# Editing a minibinder against beta-hydroxyacyl-ACP dehydratase

The target is a bacterial beta-hydroxyacyl-ACP dehydratase.

Target sequence: MTYAELSHAEKVERILKVLPQQKPFRYVDNIDYLDEEKVVGSYTFREDEWFYQGHFPGNPITPGVILLESMAQIGIASLAIHLFFLANRNPEDRITFFQSANVDFLYPVRPGDKVIVKAQKTFFKMGKIKADVQMYLSDETVVAKGTVIGMGVKKG

Starting binder: MSARVREEDGRTIIELEGDDFRFRFSFTPDNPEAALIRQLIEDPDVDPEAVISFLEEAGRRSPLFRRLLRAFERWLRE

Backbone model:
């Protein structure tokens, strides 16, 4: 059975198994939709996330760079892995790193908030993936949006 | 490599640039993360160890945070 013939749940399981980020820096709980152009995923920030102790005492707010990490894991890394599998290529031979990001942080995300990331691929060639990304709360408040470019390089 | 902070229409713009990466972040005017970053860049008396400790924790498994840590450390020594 080829990867393309797997169920959505089976595809997501394989993608999340290969995704290089691990706890406490994994910021994807689910991938709810995935095709060759788009991905929708989610993560719920827990009350006990390590960064809330220092950011900020008495006023916990998720750092913008953590929101960016979640958008990248869902919108860039997961989608690139999916596209590698569809092309019958091994995504484990490469790591994806940020080449650039242009992101507006529009609304605070706090402990207990669920964020939903929607990403639309605009480019995938020559080891580079570019996507437009949006992150929003369950009530549809947009908390961040922008463009992220990742580039895969061969592991060591 | 450079790190710059500026104000534009009340938003805080942070730009980080190196040979193989480019980041631009914008924050709303009342965002406390942006206020901290501005304070770190503009106030020589701020305690950089707290910021470094945060970035080191974040950077252990994230290439993004590792790049940010190196840029921030370099900026502090200039």
């Amino acid at each position: 059975m080829t990867y393309a013939e797997l169920s959505h749940a089976e595809k997501v399981e394989r993608i999340l198994k290969v995704l290089p980020q691990q706890k406490p820096f994994r910021y994807v709980d689910n991938i709810d939709y995935l095709d060759e152009e788009k991905v929708v995923g989610s993560y719920t920030f827990r009350e006990d996330e390590w960064f809330y102790q220092g950011h900020f005492p008495g006023n916990p707010i998720t750092p913008g760079v953590i929101l960016l990490e979640s958008m990248a894991q869902i919108g860039i890394a997961s989608l690139a892995i999916h596209l590698f599998f569809l092309a019958n290529r091994n995504p484990e031979d490469r790591i994806t790193f940020f080449q650039s990001a242009n992101v507006d942080f529009l609304y605070p995300v706090r402990p207990g908030d669920k964020v939903i990331v929607k990403a639309q691929k605009t480019f995938f060639k020559m080891g580079k993936i570019k996507a437009d990304v949006q992150m929003y709360l369950s009530d549809e408040t947009v908390v961040a949006k922008g463009t992220v470019i990742g580039m895969g390089v061969k592991k060591g | 490599m450079s790190a710059r902070v500026r104000e534009e229409d009340g938003r805080t713009i942070i730009e980080l640039e190196g040979d193989d990466f480019r980041f631009r972040f914008s924050f709303t005017p009342d965002n406390p993360e942006a206020a901290l970053i501005r304070q770190l860049i503009e106030d020589p008396d701020v305690d950089p160890e707290a910021v470094i400790s945060f970035l080191e924790e974040a950077g252990r498994r994230s290439p993004l945070f590792r790049r940010l840590l190196r840029a921030f450390e370099r900026w502090l020594r200039e």

All structures and effects on binding described here are computed, and none has been tested by experiment.

1. R24A + F27L + L64I is computed to be unfavorable. In the starting binder, which is the parent sequence, Arg24 pairs its backbone with target Ala101 and Val103, hydrogen-bonds to Asn102 and forms a salt bridge with Asp104. Binder Phe27 rests on target Phe105, and binder Leu64 meets target Leu68 and Phe98. Losing the salt bridge and an aromatic ring could both hurt, but the variant has no reliable pose and the edits cannot be separated.

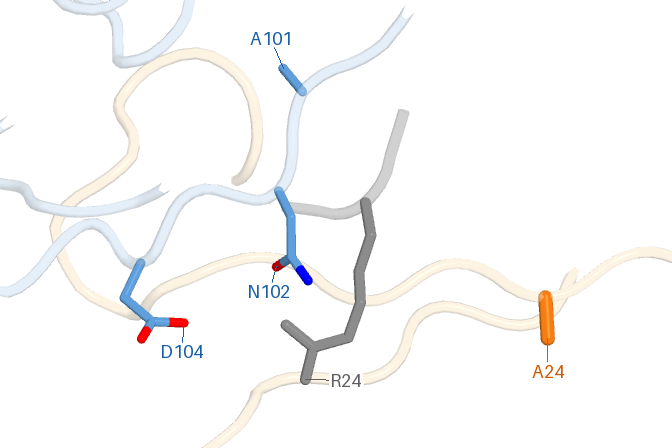
R24A laid onto the parent's pose near target Ala101, Asn102 and Asp104, with the old side chain gray, the new one orange and target residues blue. Each close-up shows one of several predicted models, with close polar atoms joined by dashes; the text goes by what most predictions agree on, which may be fewer bonds.

2. R11E + F27A + E57Y gives a predicted loss, with no dependable placement on the target. Binder Arg11 only grazes target residues 104 to 106, while binder Phe27 and Glu57 lie against target Phe105 and Trp50, respectively. Glutamate near target Asp104 may be repelled, and alanine cannot cover Phe105 as a ring does.

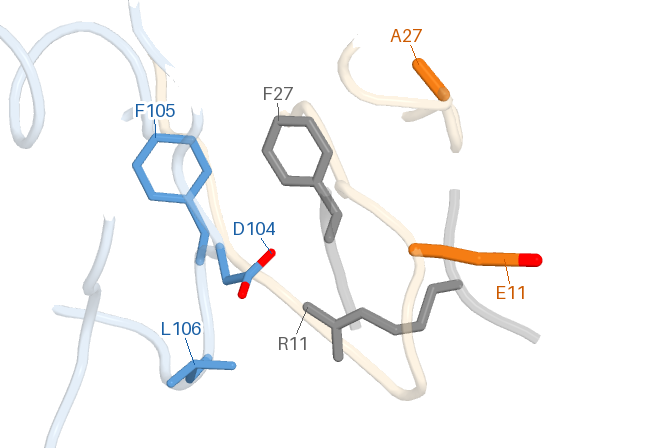
R11E and F27A laid onto the parent's pose beside target Asp104, Phe105 and Leu106.

3. R11Q alone is also computed to be unfavorable, and its pose is uncertain. Although binder Arg11 makes little direct contact, both variants that remove its positive charge fare worse. It may complement the nearby target Asp104 or help the binder's own sheet hold its shape.

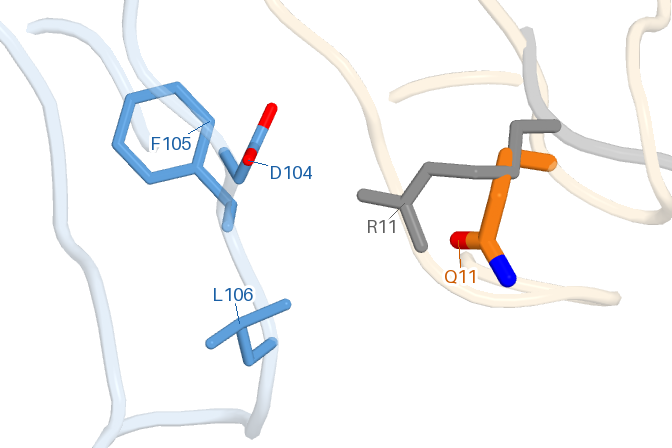
R11Q near target Asp104, Phe105 and Leu106.

4. F21L + F23L + L64I leaves predicted binding about the same, and the parent sequence stays. Binder position 21 skims target Phe98 and Gln99 with either side chain. Leu23 keeps target Ala101 but gives up Phe98 and Ser100, while Ile64 keeps target Phe98 but loses Leu68. This patch seems to tolerate smaller hydrophobic residues.

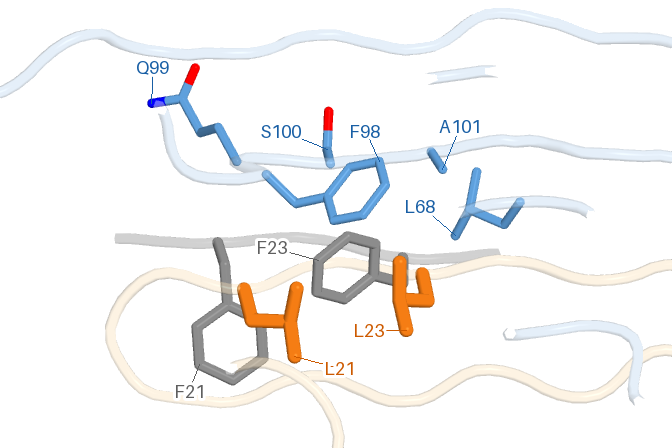
F23L and F21L beside target Leu68, Phe98, Gln99, Ser100 and Ala101.

5. For F21K + R22T + F65L, the prediction is a loss. In the parent sequence, Phe21 sits at the fringe, Arg22 makes backbone hydrogen bonds to target Gln99 and Ala101, and Phe65 covers target Val65 and Ile66. Threonine could in principle keep those bonds, so reduced hydrophobic cover is a plausible cause, though no trustworthy pose is available to check.

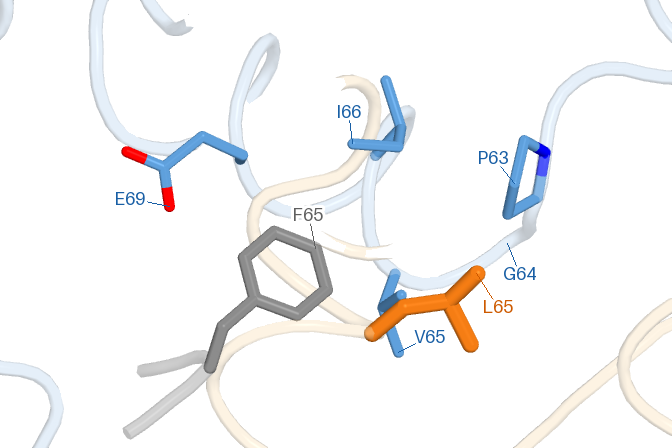
F65L laid onto the parent's pose near target Gly64, Val65, Ile66 and Glu69.

6. F27Y + R61Y + L64F produces a large predicted gain and becomes the parent sequence. Binder Tyr27 keeps the contact with target Phe105, and Phe64 meets target Leu68 and Phe98 as leucine did. Binder Tyr61, at the end of the second helix, reaches target Pro24 as well as the Phe25 that arginine touched. Broad, flat rings plausibly suit these nonpolar surfaces, but this variant cannot divide the credit.

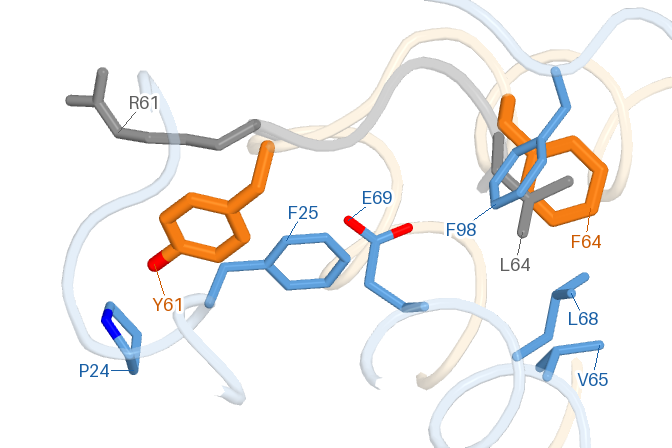
L64F and R61Y with target Pro24, Phe25, Leu68 and Phe98.

7. S26E is computed to be strongly unfavorable, leaving no convincing pose. Binder Ser26 sits in the strand that pairs with the target, making backbone hydrogen bonds to target Val103 and Phe105 and another hydrogen bond to Asp104. Glutamate probably replaces that last interaction with crowding and repulsion between like charges.

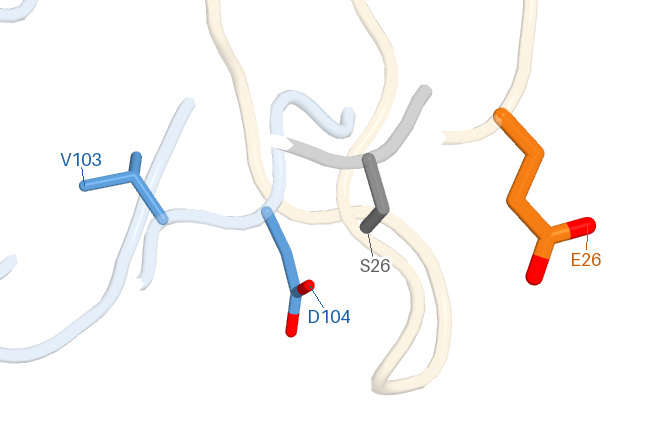
S26E laid onto the parent's pose next to target Val103 and Asp104.

8. A large predicted loss follows Y27R. Binder Tyr27 lies against target Phe105, as phenylalanine did before it, whereas the arginine variant cannot be placed with confidence. A flexible, charged side chain seems a poor substitute for a ring here, in keeping with the losses in variants carrying leucine or alanine.

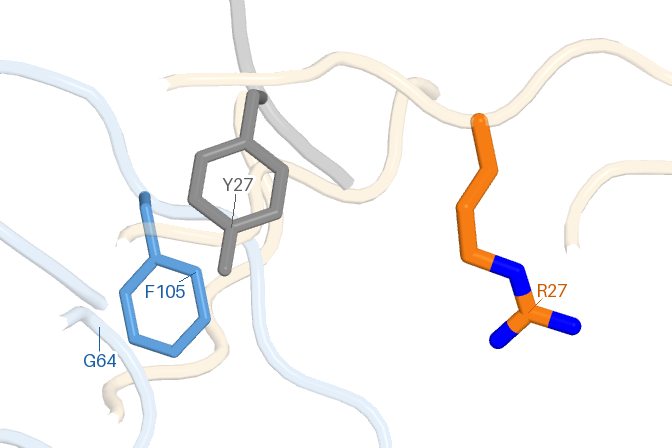
Y27R laid onto the parent's pose near target Gly64 and Phe105.

9. T12V is computed to be favorable and joins the parent sequence. Neither residue makes lasting contact with the target, so the interface does not explain the gain. Valine suits beta strands and may stabilize the binder's second strand.

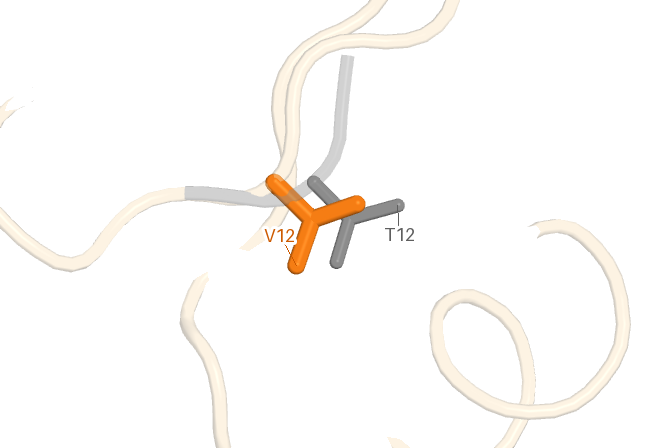
T12V, with no target residue close enough to be drawn.

10. F65L on its own brings a predicted loss. Binder Leu65 touches target Phe25 and Val65, just as Phe65 does in the current parent sequence. Elsewhere, however, binder Thr28 loses its backbone hydrogen bond to target Phe105, and binder Ala58 loses touch with target Phe25. The smaller side chain may let the binder settle differently.

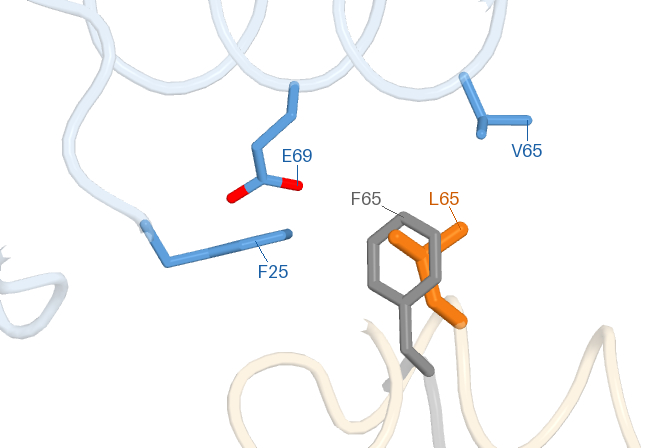
F65L beside target Phe25, Val65 and Glu69.

11. Y61A is computed to be highly unfavorable. Binder Ala61 still touches target Phe25 but no longer reaches Pro24. Arginine also lacked that contact, which suggests that a ring spanning both target residues is an important part of the interface.

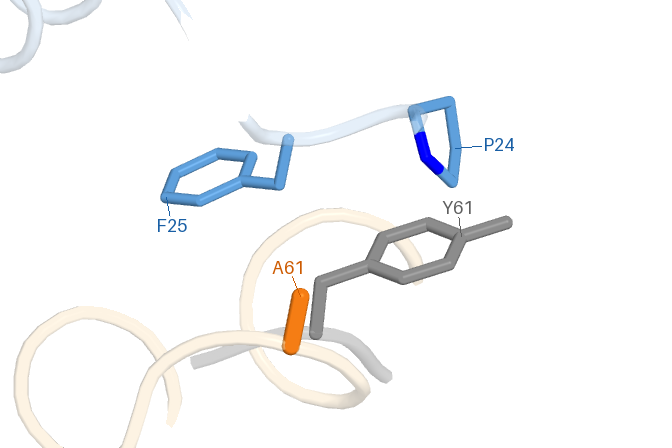
Y61A next to target Pro24 and Phe25.

12. The prediction for F21Q is a loss. Where binder Phe21 only brushed target Phe98 and Gln99, glutamine hydrogen-bonds to the Phe98 backbone. Binder Thr28 also gains a hydrogen bond to the backbone of target Leu106, and binder Ala50 reaches target Phe56, while binder Ala58 leaves target Phe25. Added contacts evidently do not guarantee a gain. Position 21 may prefer a hydrophobic residue, since the leucine variant held level and the lysine variant did not.

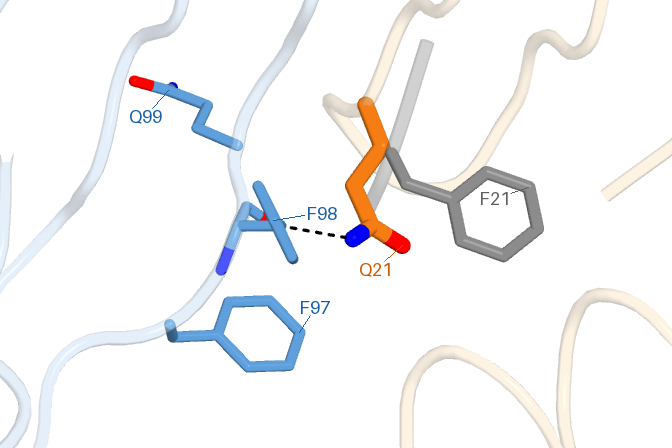
F21Q near target Phe97, Phe98 and Gln99.

13. L36E + Y61E + F65W results in a large predicted loss and an unresolved pose. In the parent sequence, Leu36 contacts target Phe56, Tyr61 covers target Pro24 and Phe25, and Phe65 meets target Phe25 and Val65. The variant puts negative charges at two nonpolar contacts and extra bulk at the third, and any of these could be responsible.

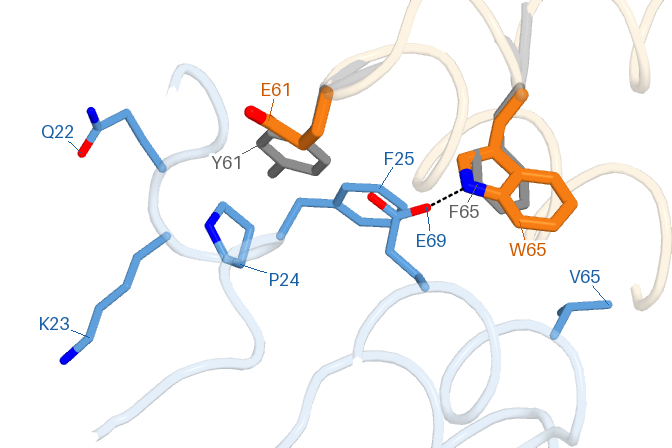
F65W and Y61E near target Pro24, Phe25, Val65 and Glu69.

14. Y27F is computed to be roughly neutral, so the parent sequence keeps tyrosine. Either ring rests on target Phe105. Binder Phe65 picks up target Ile66, while binder Glu33 loses target Phe56. The hydroxyl appears dispensable, suggesting that the gain in variant 6 comes mainly from R61Y, L64F or both.

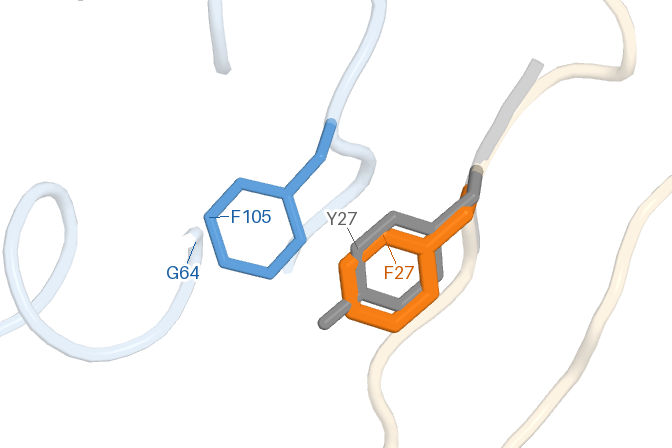
Y27F beside target Gly64 and Phe105.

15. P32M + E33L + S62M is computed to be very unfavorable, with no reliable pose. In the binder's first helix, Pro32 fits against target Phe56 and Ile61, while Glu33 touches target His55, Phe56 and Pro63 and hydrogen-bonds to the Gly64 backbone. Binder Ser62 sits by target Phe25. Leucine cannot supply glutamate's side-chain hydrogen bond, and the methionines may be too long for their sites.

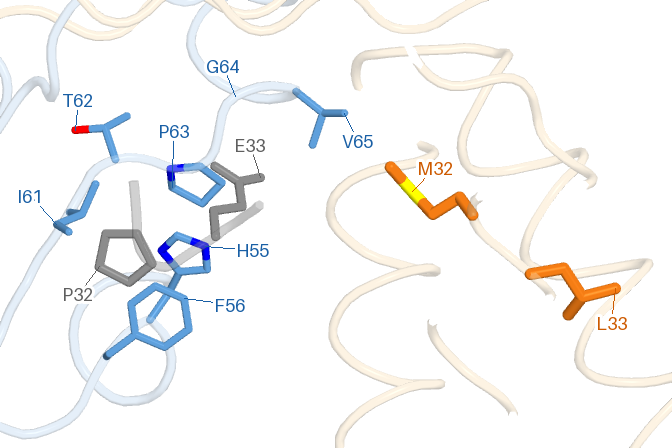
E33L and P32M laid onto the parent's pose near target His55, Phe56, Ile61, Pro63 and Gly64.

16. With P32V + E33A + F65L comes another large predicted loss, and the placement is again uncertain. The variant removes the binder's proline beside target Phe56 and Ile61, along with the glutamate that bonds to target Gly64. F65L is already unfavorable alone, but the greater loss here suggests that Pro32, Glu33 or both also matter.

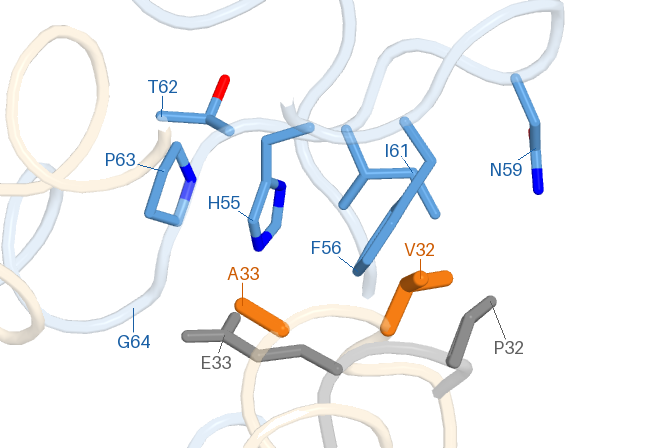
E33A and P32V laid onto the parent's pose near target His55, Phe56, Ile61, Pro63 and Gly64.

17. T28V yields a predicted gain and is kept. Binder Val28 stays against target Leu106 but lacks the backbone hydrogen bond that threonine made to target Phe105. Elsewhere, binder Pro63 gains contact with target Phe97. Exchanging a hydroxyl for a methyl group probably gives Leu106 a better nonpolar partner.

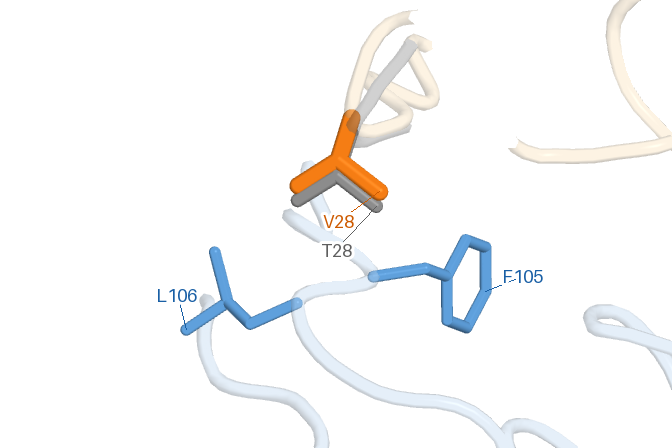
T28V beside target Phe105 and Leu106.

The best design overall carries T12V + F27Y + T28V + R61Y + L64F. It has a confidently modeled interface and a large predicted gain over the starting binder.

Final binder: MSARVREEDGRVIIELEGDDFRFRFSYVPDNPEAALIRQLIEDPDVDPEAVISFLEEAGRYSPFFRRLLRAFERWLRE

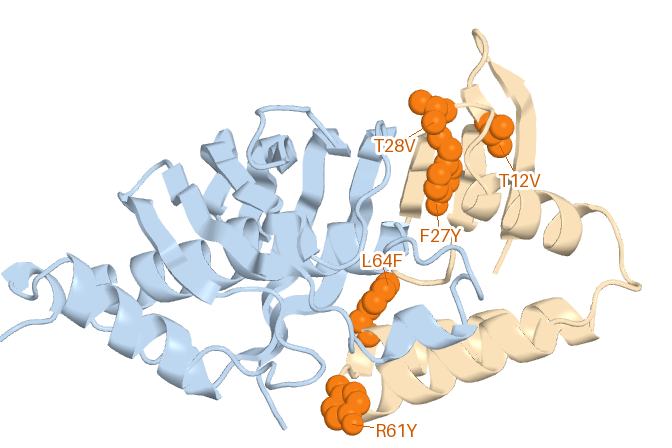
The final complex, with the target pale blue, the binder pale orange and the side chains that differ from the start as orange spheres.

The predictions favor a binder that pairs a strand with target residues 99 to 105 and covers the neighboring nonpolar surface. Binder Arg22, Arg24 and Ser26 supply the backbone pairing, with the small, polar Ser26 also bonding to target Asp104 and Arg11 preferred nearby. Binder Phe25 contacts target Val65, Leu68 and Phe105. Position 27 does best with phenylalanine or tyrosine against target Phe105, and position 28 with valine against Leu106.

On the binder's helices, the models favor Tyr61 across target Pro24 and Phe25, Phe65 against target Phe25 and Val65, and a hydrophobic residue at 64 against target Phe98. They also support keeping Pro32, Glu33 and Leu36 around target Phe56, though these are only changed in combinations. Binder Phe54 spans target Trp50, Phe51 and nearby nonpolar residues but is never varied. Away from the interface, valine is preferred at binder position 12.

The predictions argue against negative charge near target Asp104, charged residues at the binder's hydrophobic contacts, smaller side chains at 61 or 65, and a polar residue at 21, even one that adds a hydrogen bond.